An arginine projected from one helix of the target, the flagellar protein FliT from Xanthomonadaceae, placing a long, charged side chain beside a leucine-rich hydrophobic surface. A series of nanobody variants was ranked against this site. Every structure and every effect on binding described here was predicted by computation, not measured.

Target sequence: MSDAGQPALEAQLSALGSAVEAGELAEAAERMAEYDASLRRYIERTAPDTPVDGLRALLRMQNEVLLQMRGKQQAIGEALRQAYRQGNASRAYTSAETTP

Starting nanobody: QVQLVESGGGLVQAGGSLRLSCAASGLIDSIKVMAWFRRAPGKEREFVAAIEWSGGSTYYADSVKGRFTISRDHAKNTVSLQMNSLRPEDTAVYYCAATAIDLGRFIDNPQLYWFWGQGTRVTVSA

Predicted starting complex, target first:
């Protein structure tokens, strides 16, 4: 796959962000691994002349996506815990004897 | 978000040794590189040593090569810096730093490390 420099890396991070927003966490993991490899190749090809300000911008974008992904993971976990509690308290199989 | 907490700083005589530790917590799965930087009074931050988290490759500033050893403990999510043959010139506040990208040749550039500890003071007396 051809790496066209920083714009291609930004496009990969954008695609990663979209996968995270959609809750597609398996796809997000694949895209993160792909991005990591692409970034390493880019740095290796362009060093020592790699634009440091560009790397900082990419790192900022990546960190924002990682925070978003952690937030999605947290929200999914909370929703599952809430559904479990609601199932125990109000579930139709009549077992009102659920232990707390 | 990653939190880094340093420990092990102190006062030591020239020729002595100290071992610094840095514990990482929070979103630590994203960490690719951990490093030590230092800042002496009136100077800019100086790279000391770094370690790639998964592969274990290490990097050292020329001024500390052969005297300092960086190591990692995956189980405790810690990085350590063993400092031997200390000199007065090693006096500084030592900072643990981490980043979510593999930096390659830019391993010594502090602008590319996103997470920083508060620092631990090392004083080497003559």
């Amino acid at each position: 796959m051809s790496d066209a420099g920083q714009p291609a890396l930004e496009a990969q991070l954008s695609a990663l962000g979209s996968a995270v927003e959609a809750g597609e966490l398996a796809e997000a993991a694949e895209r993160m691994a792909e991005y990591d490899a692409s970034l390493r190749r880019y740095i290796e090809r362009t060093a020592p002349d790699t634009p440091v300000d560009g790397l900082r911008a990419l790192l900022r974008m990546q960190n924002e996506v990682l925070l978003q992904m952690r937030g999605k993971q947290q929200a999914i976990g909370e929703a599952l815990r809430q559904a479990y509690r609601q199932g125990n308290a109000s579930r139709a199989y009549t077992s009102a004897e659920t232990t707390p | 978000q990653v939190q880094l907490v340093e420990s092990g700083g102190g006062l030591v005589q020239a020729g002595g040794s100290l071992r610094l530790s840095c514990a990482a917590s929070g979103l630590i799965d994203s960490i690719k590189v951990m490093a030590w930087f230092r800042r002496a009074p009136g100077k800019e931050r100086e790279f000391v040593a770094a370690i790639e988290w998964s592969g274990g490759s290490t990097y050292y500033a020329d001024s500390v090569k052969g005297r300092f050893t960086i190591s990692r403990d995956h189980a405790k999510n810690t990085v350590s810096l063993q400092m031997n043959s200390l000199r007065p010139e090693d006096t500084a506040v030592y900072y643990c730093a981490a980043t979510a990208i593999d930096l390659g040749r830019f391993i010594d550039n502090p602008q590319l490390y996103w997470f920083w500890g508060q620092g631990t003071r090392v004083t080497v007396s003559a």

Numbering runs sequentially along each chain, not by an antibody scheme. At the start, the nanobody's CDR3 covered the hydrophobic surface and reached that arginine, Arg40, while CDR1 met the target's Asp36 and Arg70. Each design made one change to the parent sequence, meaning the best one up to that point, and was compared with it.

Arg105Leu changed a CDR3 arginine that lay against Ala47 and Pro48 in a loop of the target. Predicted affinity fell. The variant could not be placed reliably on FliT, so there were no new contacts to explain the loss, and the arginine stayed.

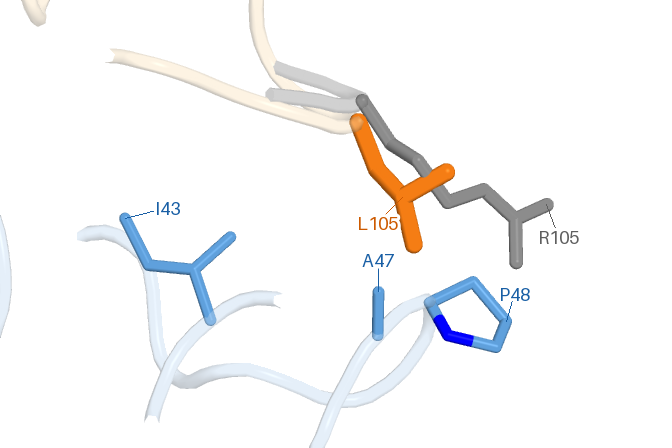
Arg105Leu is laid onto the parent's pose near Ile43, Ala47 and Pro48, with the old side chain gray, the new one orange and target residues blue. These views use one predicted model apiece and draw its polar contacts as dashes; the discussion ignores those that don't recur across predictions.

Asp102Tyr replaced a CDR3 aspartate that both rested against the target's Arg40 and formed a salt bridge with it. The design ranked better and became the parent sequence. Tyrosine kept the packing without the charge pair, suggesting that a broad surface against the arginine was worth more here than an opposite charge. Shifts elsewhere may also have mattered: the nanobody's Gln1 reached the target's Leu67, and its Phe106 gained Pro48 on FliT while losing Leu55.

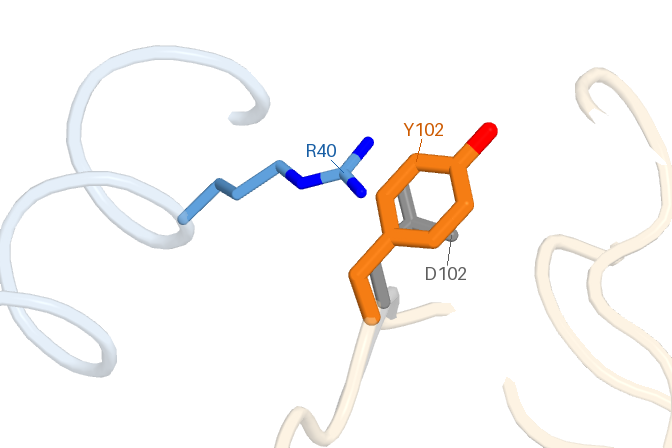
Asp102Tyr is shown beside the target's Arg40.

Arg105Val put a short, branched side chain in place of the arginine lying along the target's Ala47 and Pro48. Predicted affinity decreased sharply, and no dependable pose emerged. Since leucine had also done worse, the position probably needed arginine's reach or its polar tip, which neither aliphatic residue could supply.

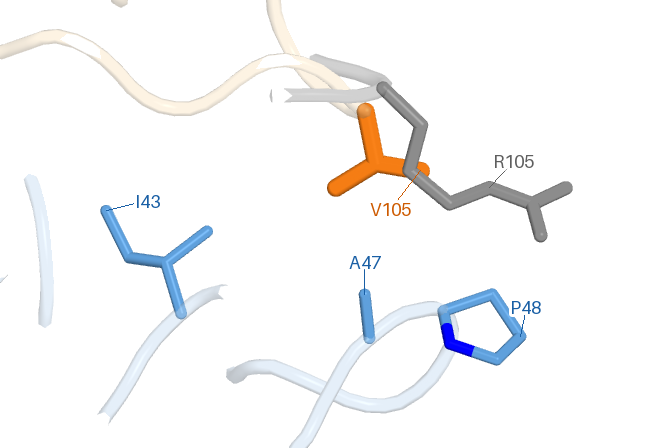
Arg105Val is overlaid on the parent's pose, with the target's Ile43, Ala47 and Pro48.

Phe106Leu altered the neighbouring CDR3 residue, whose ring touched Ile43, Ala47, Pro48 and Thr50 of FliT. Predicted affinity rose, and the change was carried forward. Leucine kept the same partners, while the nanobody's Arg105 left Pro48 and gained a hydrogen bond to the backbone of the target's Ala47. The smaller side chain may have fitted more easily where the helix gave way to the loop.

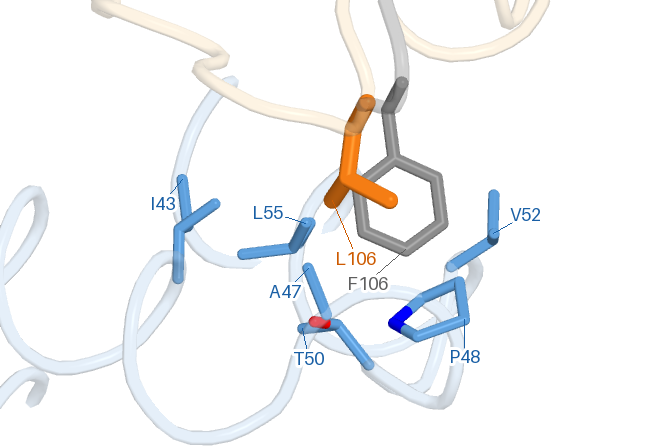
Phe106Leu appears among the target's Ile43, Ala47, Pro48, Thr50, Val52 and Leu55.

Ile101His changed a CDR3 isoleucine seated against the target's Leu39 and Leu59. This design ranked worse. Histidine still reached both leucines, although the nanobody's Leu112 lost touch with the target's Val52. A flat, polar ring was probably a poorer match for this oily surface than isoleucine had been.

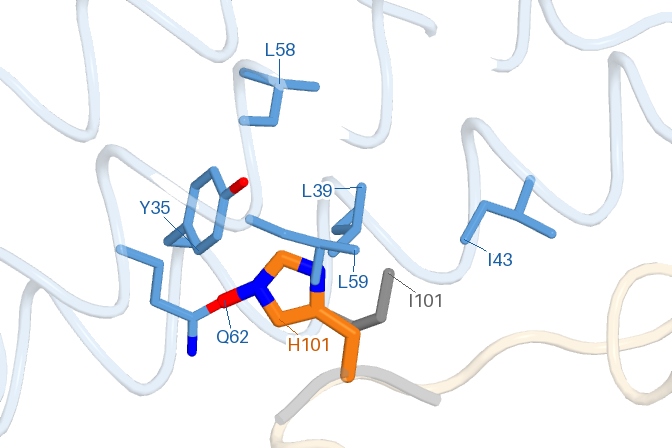
Ile101His is drawn with target residues including Leu39, Leu59 and Gln62.

In CDR1, Lys32His replaced the lysine that formed a salt bridge with the target's Asp36. The result was a fall in predicted affinity. Histidine only grazed the target's Arg40, and the Asp36 bridge disappeared, as did one between Glu52 of CDR2 and Arg40. The nanobody's Tyr102 picked up packing with Ile43 and Glu44 of FliT and a hydrogen bond to the latter, but these apparently did not repay the lost charge pairs.

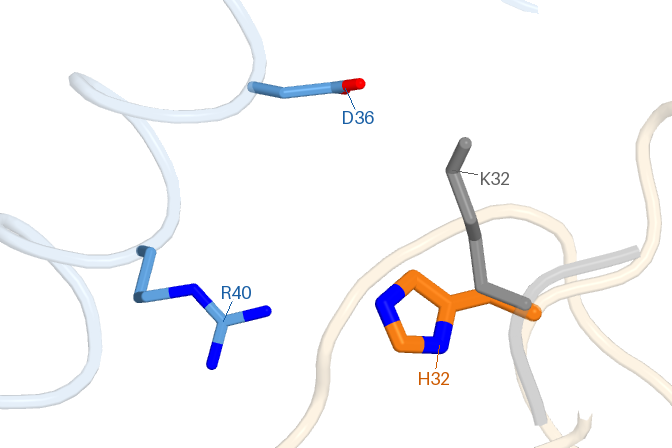
Lys32His is shown with the target's Asp36 and Arg40.

Ala100Met lengthened a CDR3 residue whose contact had been a backbone hydrogen bond to the target's Gln62. Predicted affinity increased, making this the new parent sequence. Methionine preserved that bond and added packing against Leu59 and Asn63 on the same helix. Its flexible, nonpolar side chain likely covered surface that alanine had been too short to reach.

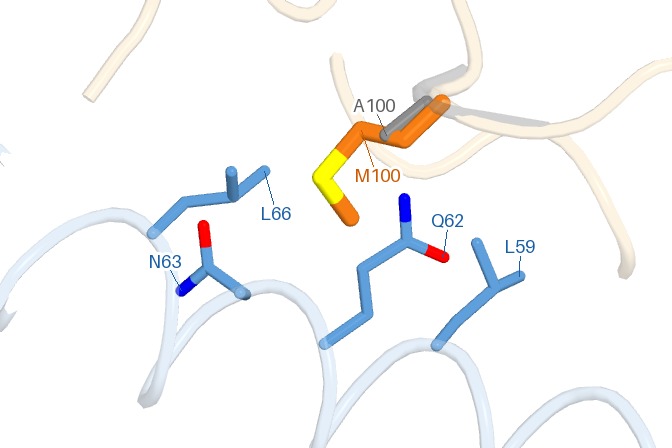
Ala100Met appears beside the target's Leu59, Gln62, Asn63 and Leu66.

Thr99Leu enlarged the preceding residue, a threonine that only brushed the target's Leu59. The design ranked far worse. Leucine did settle against Leu59, so the contacts alone did not explain the drop. Its extra length, or the loss of threonine's branch next to the backbone, may have disturbed the base of CDR3.

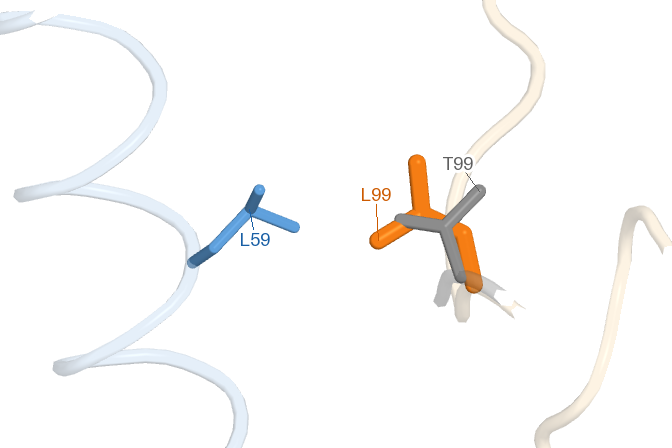
Thr99Leu is drawn next to the target's Leu59.

Asp29Ser removed a CDR1 charge that had paired with the target's Arg70 in the starting design but had no stable partner in the parent sequence. Predicted affinity was essentially unchanged, and the aspartate was retained. Serine found no lasting contact either, which suggested that this position contributed little in this background.

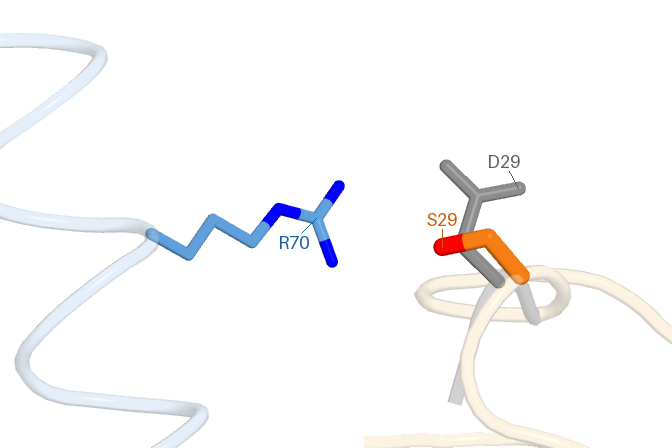
Asp29Ser is shown with the target's Arg70.

Ile101Trp placed a bulky indole where isoleucine had met Leu39 and Leu59 of FliT. Predicted affinity fell steeply. The modelled placement was too uncertain to yield contacts. Taken with the histidine result, this hinted that the spot suited a compact aliphatic side chain better than a ring, even a largely hydrophobic one.

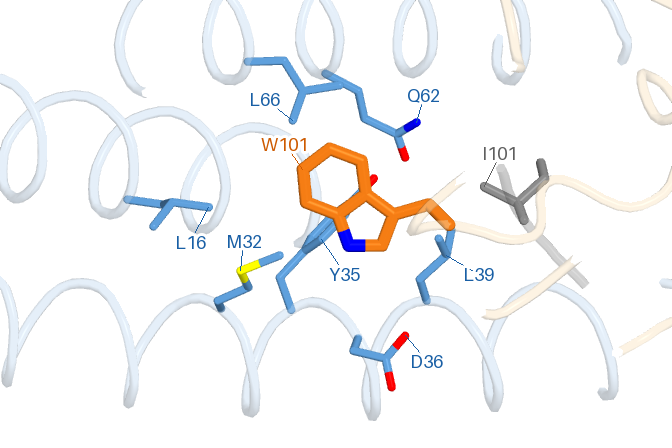
Ile101Trp appears among target residues including Tyr35, Asp36, Leu39 and Gln62.

Further along CDR3, Gln111Tyr changed a glutamine that leaned on the target's Val52 and made a backbone hydrogen bond to its Arg56. It ranked much worse than the parent sequence. Without a trustworthy pose the cause remained open, though a rigid ring might not have fitted where the slimmer, more flexible glutamine had.

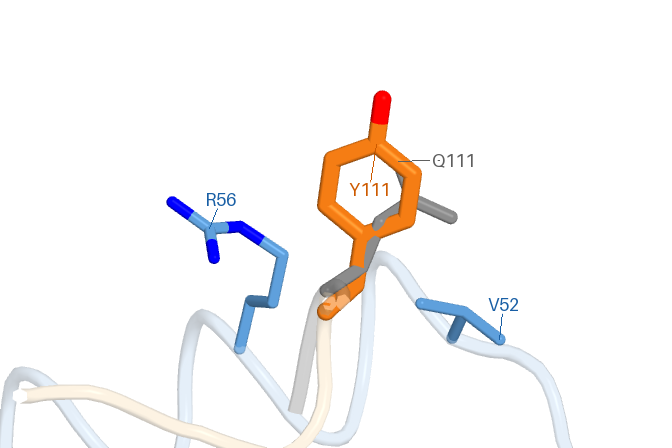
Gln111Tyr is superimposed on the parent's pose near the target's Val52 and Arg56.

Ser30Val exchanged a CDR1 serine that made only glancing contact with the target's Leu66. The ranking hardly moved, and the parent sequence stood. Valine packed more fully against Leu66, but this contact, perhaps too peripheral to matter, brought no evident predicted benefit.

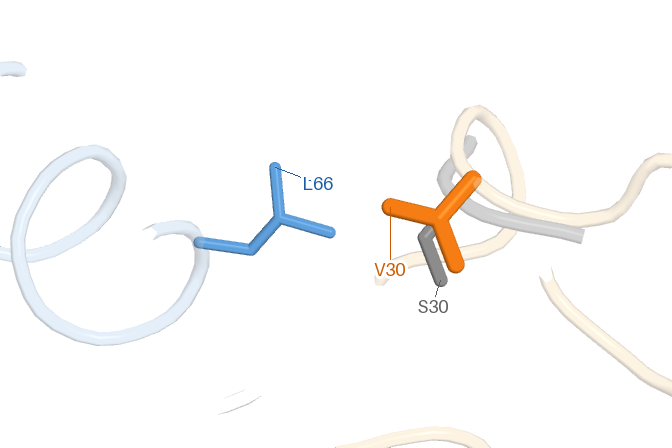
Ser30Val is drawn beside the target's Leu66.

Tyr102Arg replaced the CDR3 tyrosine resting against the target's Arg40. Predicted affinity decreased. The new arginine still lay against Arg40, but this brought two positive charges close together, and their repulsion was the likely cost.

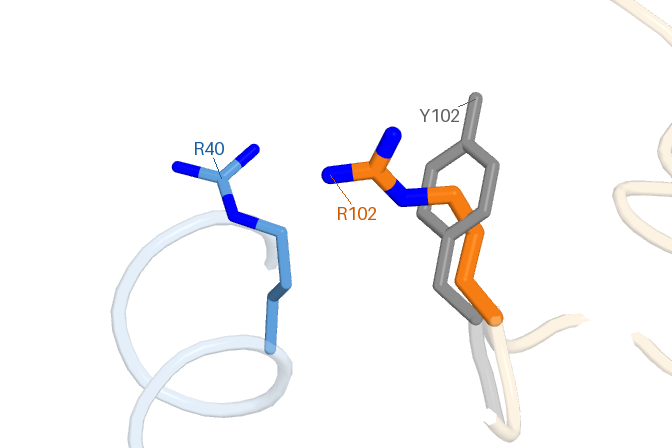
Tyr102Arg is shown next to the target's Arg40.

Tyr102Leu swapped that same ring, the partner of the target's Arg40, for an aliphatic side chain. This design ranked about level with the parent sequence, which kept its tyrosine. Leucine also lay against Arg40. With aspartate and arginine both ranking below tyrosine, the position appeared to favor uncharged bulk, aromatic or not.

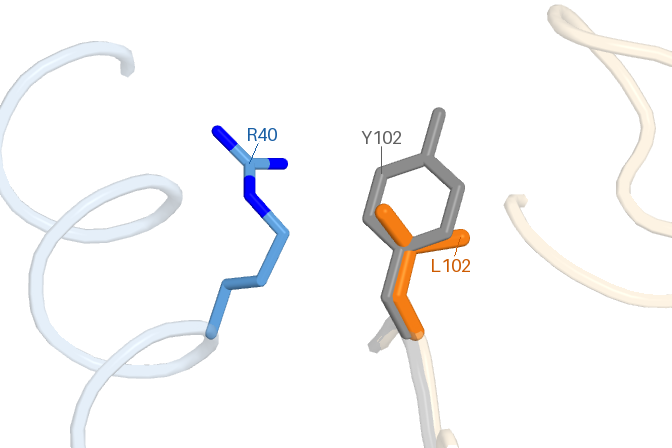
Tyr102Leu appears with the target's Arg40.

Trp114Leu shrank a CDR3 residue that spanned Leu59, Arg60 and Asn63 of FliT. Predicted affinity held roughly steady, and the change was not carried forward. Leucine touched only Leu59, implying that the indole's further reach to Arg60 and Asn63 added little.

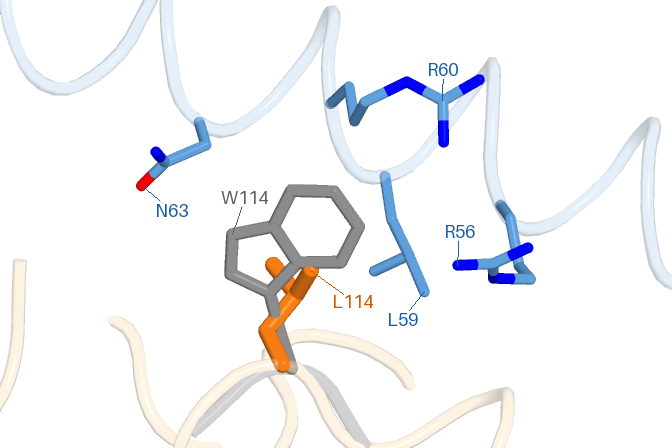
Trp114Leu is drawn with the target's Arg56, Leu59, Arg60 and Asn63.

Thr99Val substituted a methyl group for the hydroxyl of the threonine that skimmed the target's Leu59. The design ranked about the same, so threonine remained. Valine packed against Leu59, as leucine had, but without the large penalty. Because valine and threonine share a small, beta-branched shape, size and shape probably mattered more here than polarity.

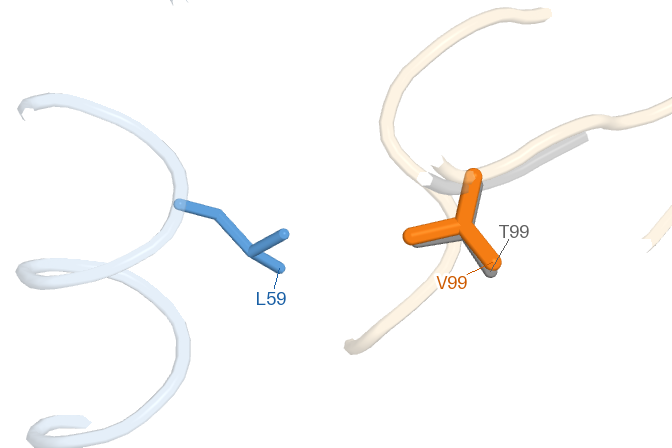
Thr99Val is shown beside the target's Leu59.

The best design overall was Ala100Met + Asp102Tyr + Phe106Leu. It ranked far better than the starting nanobody, and its interface was predicted with moderate confidence.

Final nanobody: QVQLVESGGGLVQAGGSLRLSCAASGLIDSIKVMAWFRRAPGKEREFVAAIEWSGGSTYYADSVKGRFTISRDHAKNTVSLQMNSLRPEDTAVYYCAATMIYLGRLIDNPQLYWFWGQGTRVTVSA

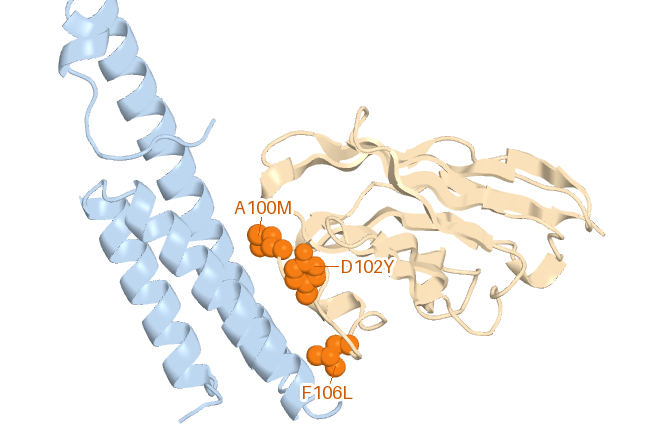
The whole final complex is shown with FliT pale blue, the nanobody pale orange and the side chains that differ from the start as orange spheres.

The predictions favored a binder that laid well-fitted nonpolar side chains from CDR3 across the FliT helices. That meant methionine at 100 against the target's Leu59 and Asn63, with its backbone bonded to Gln62; isoleucine at 101 against Leu39 and Leu59; and leucine at 106 against Ile43, Ala47 and Pro48. Position 102 did best with a sizeable neutral residue, tyrosine or leucine, beside the target's Arg40, and either tryptophan or leucine served at 114. The nanobody's Leu112, on Val52 and Leu55, and its Leu27, on Leu67 and Arg70, extended the packing but were never varied.

Around this core, the predictions favored keeping the nanobody's long polar residues: Lys32 for the target's Asp36, Arg105 at its Ala47, and Gln111 at its Val52 and Arg56. Glu52 of CDR2, also never varied, supplied a salt bridge to Arg40. The binder changes they counted against were rings at 101 or 111, a charge of either sign at 102, aliphatic replacements at 105, histidine at 32, and leucine in place of a small, beta-branched residue at 99.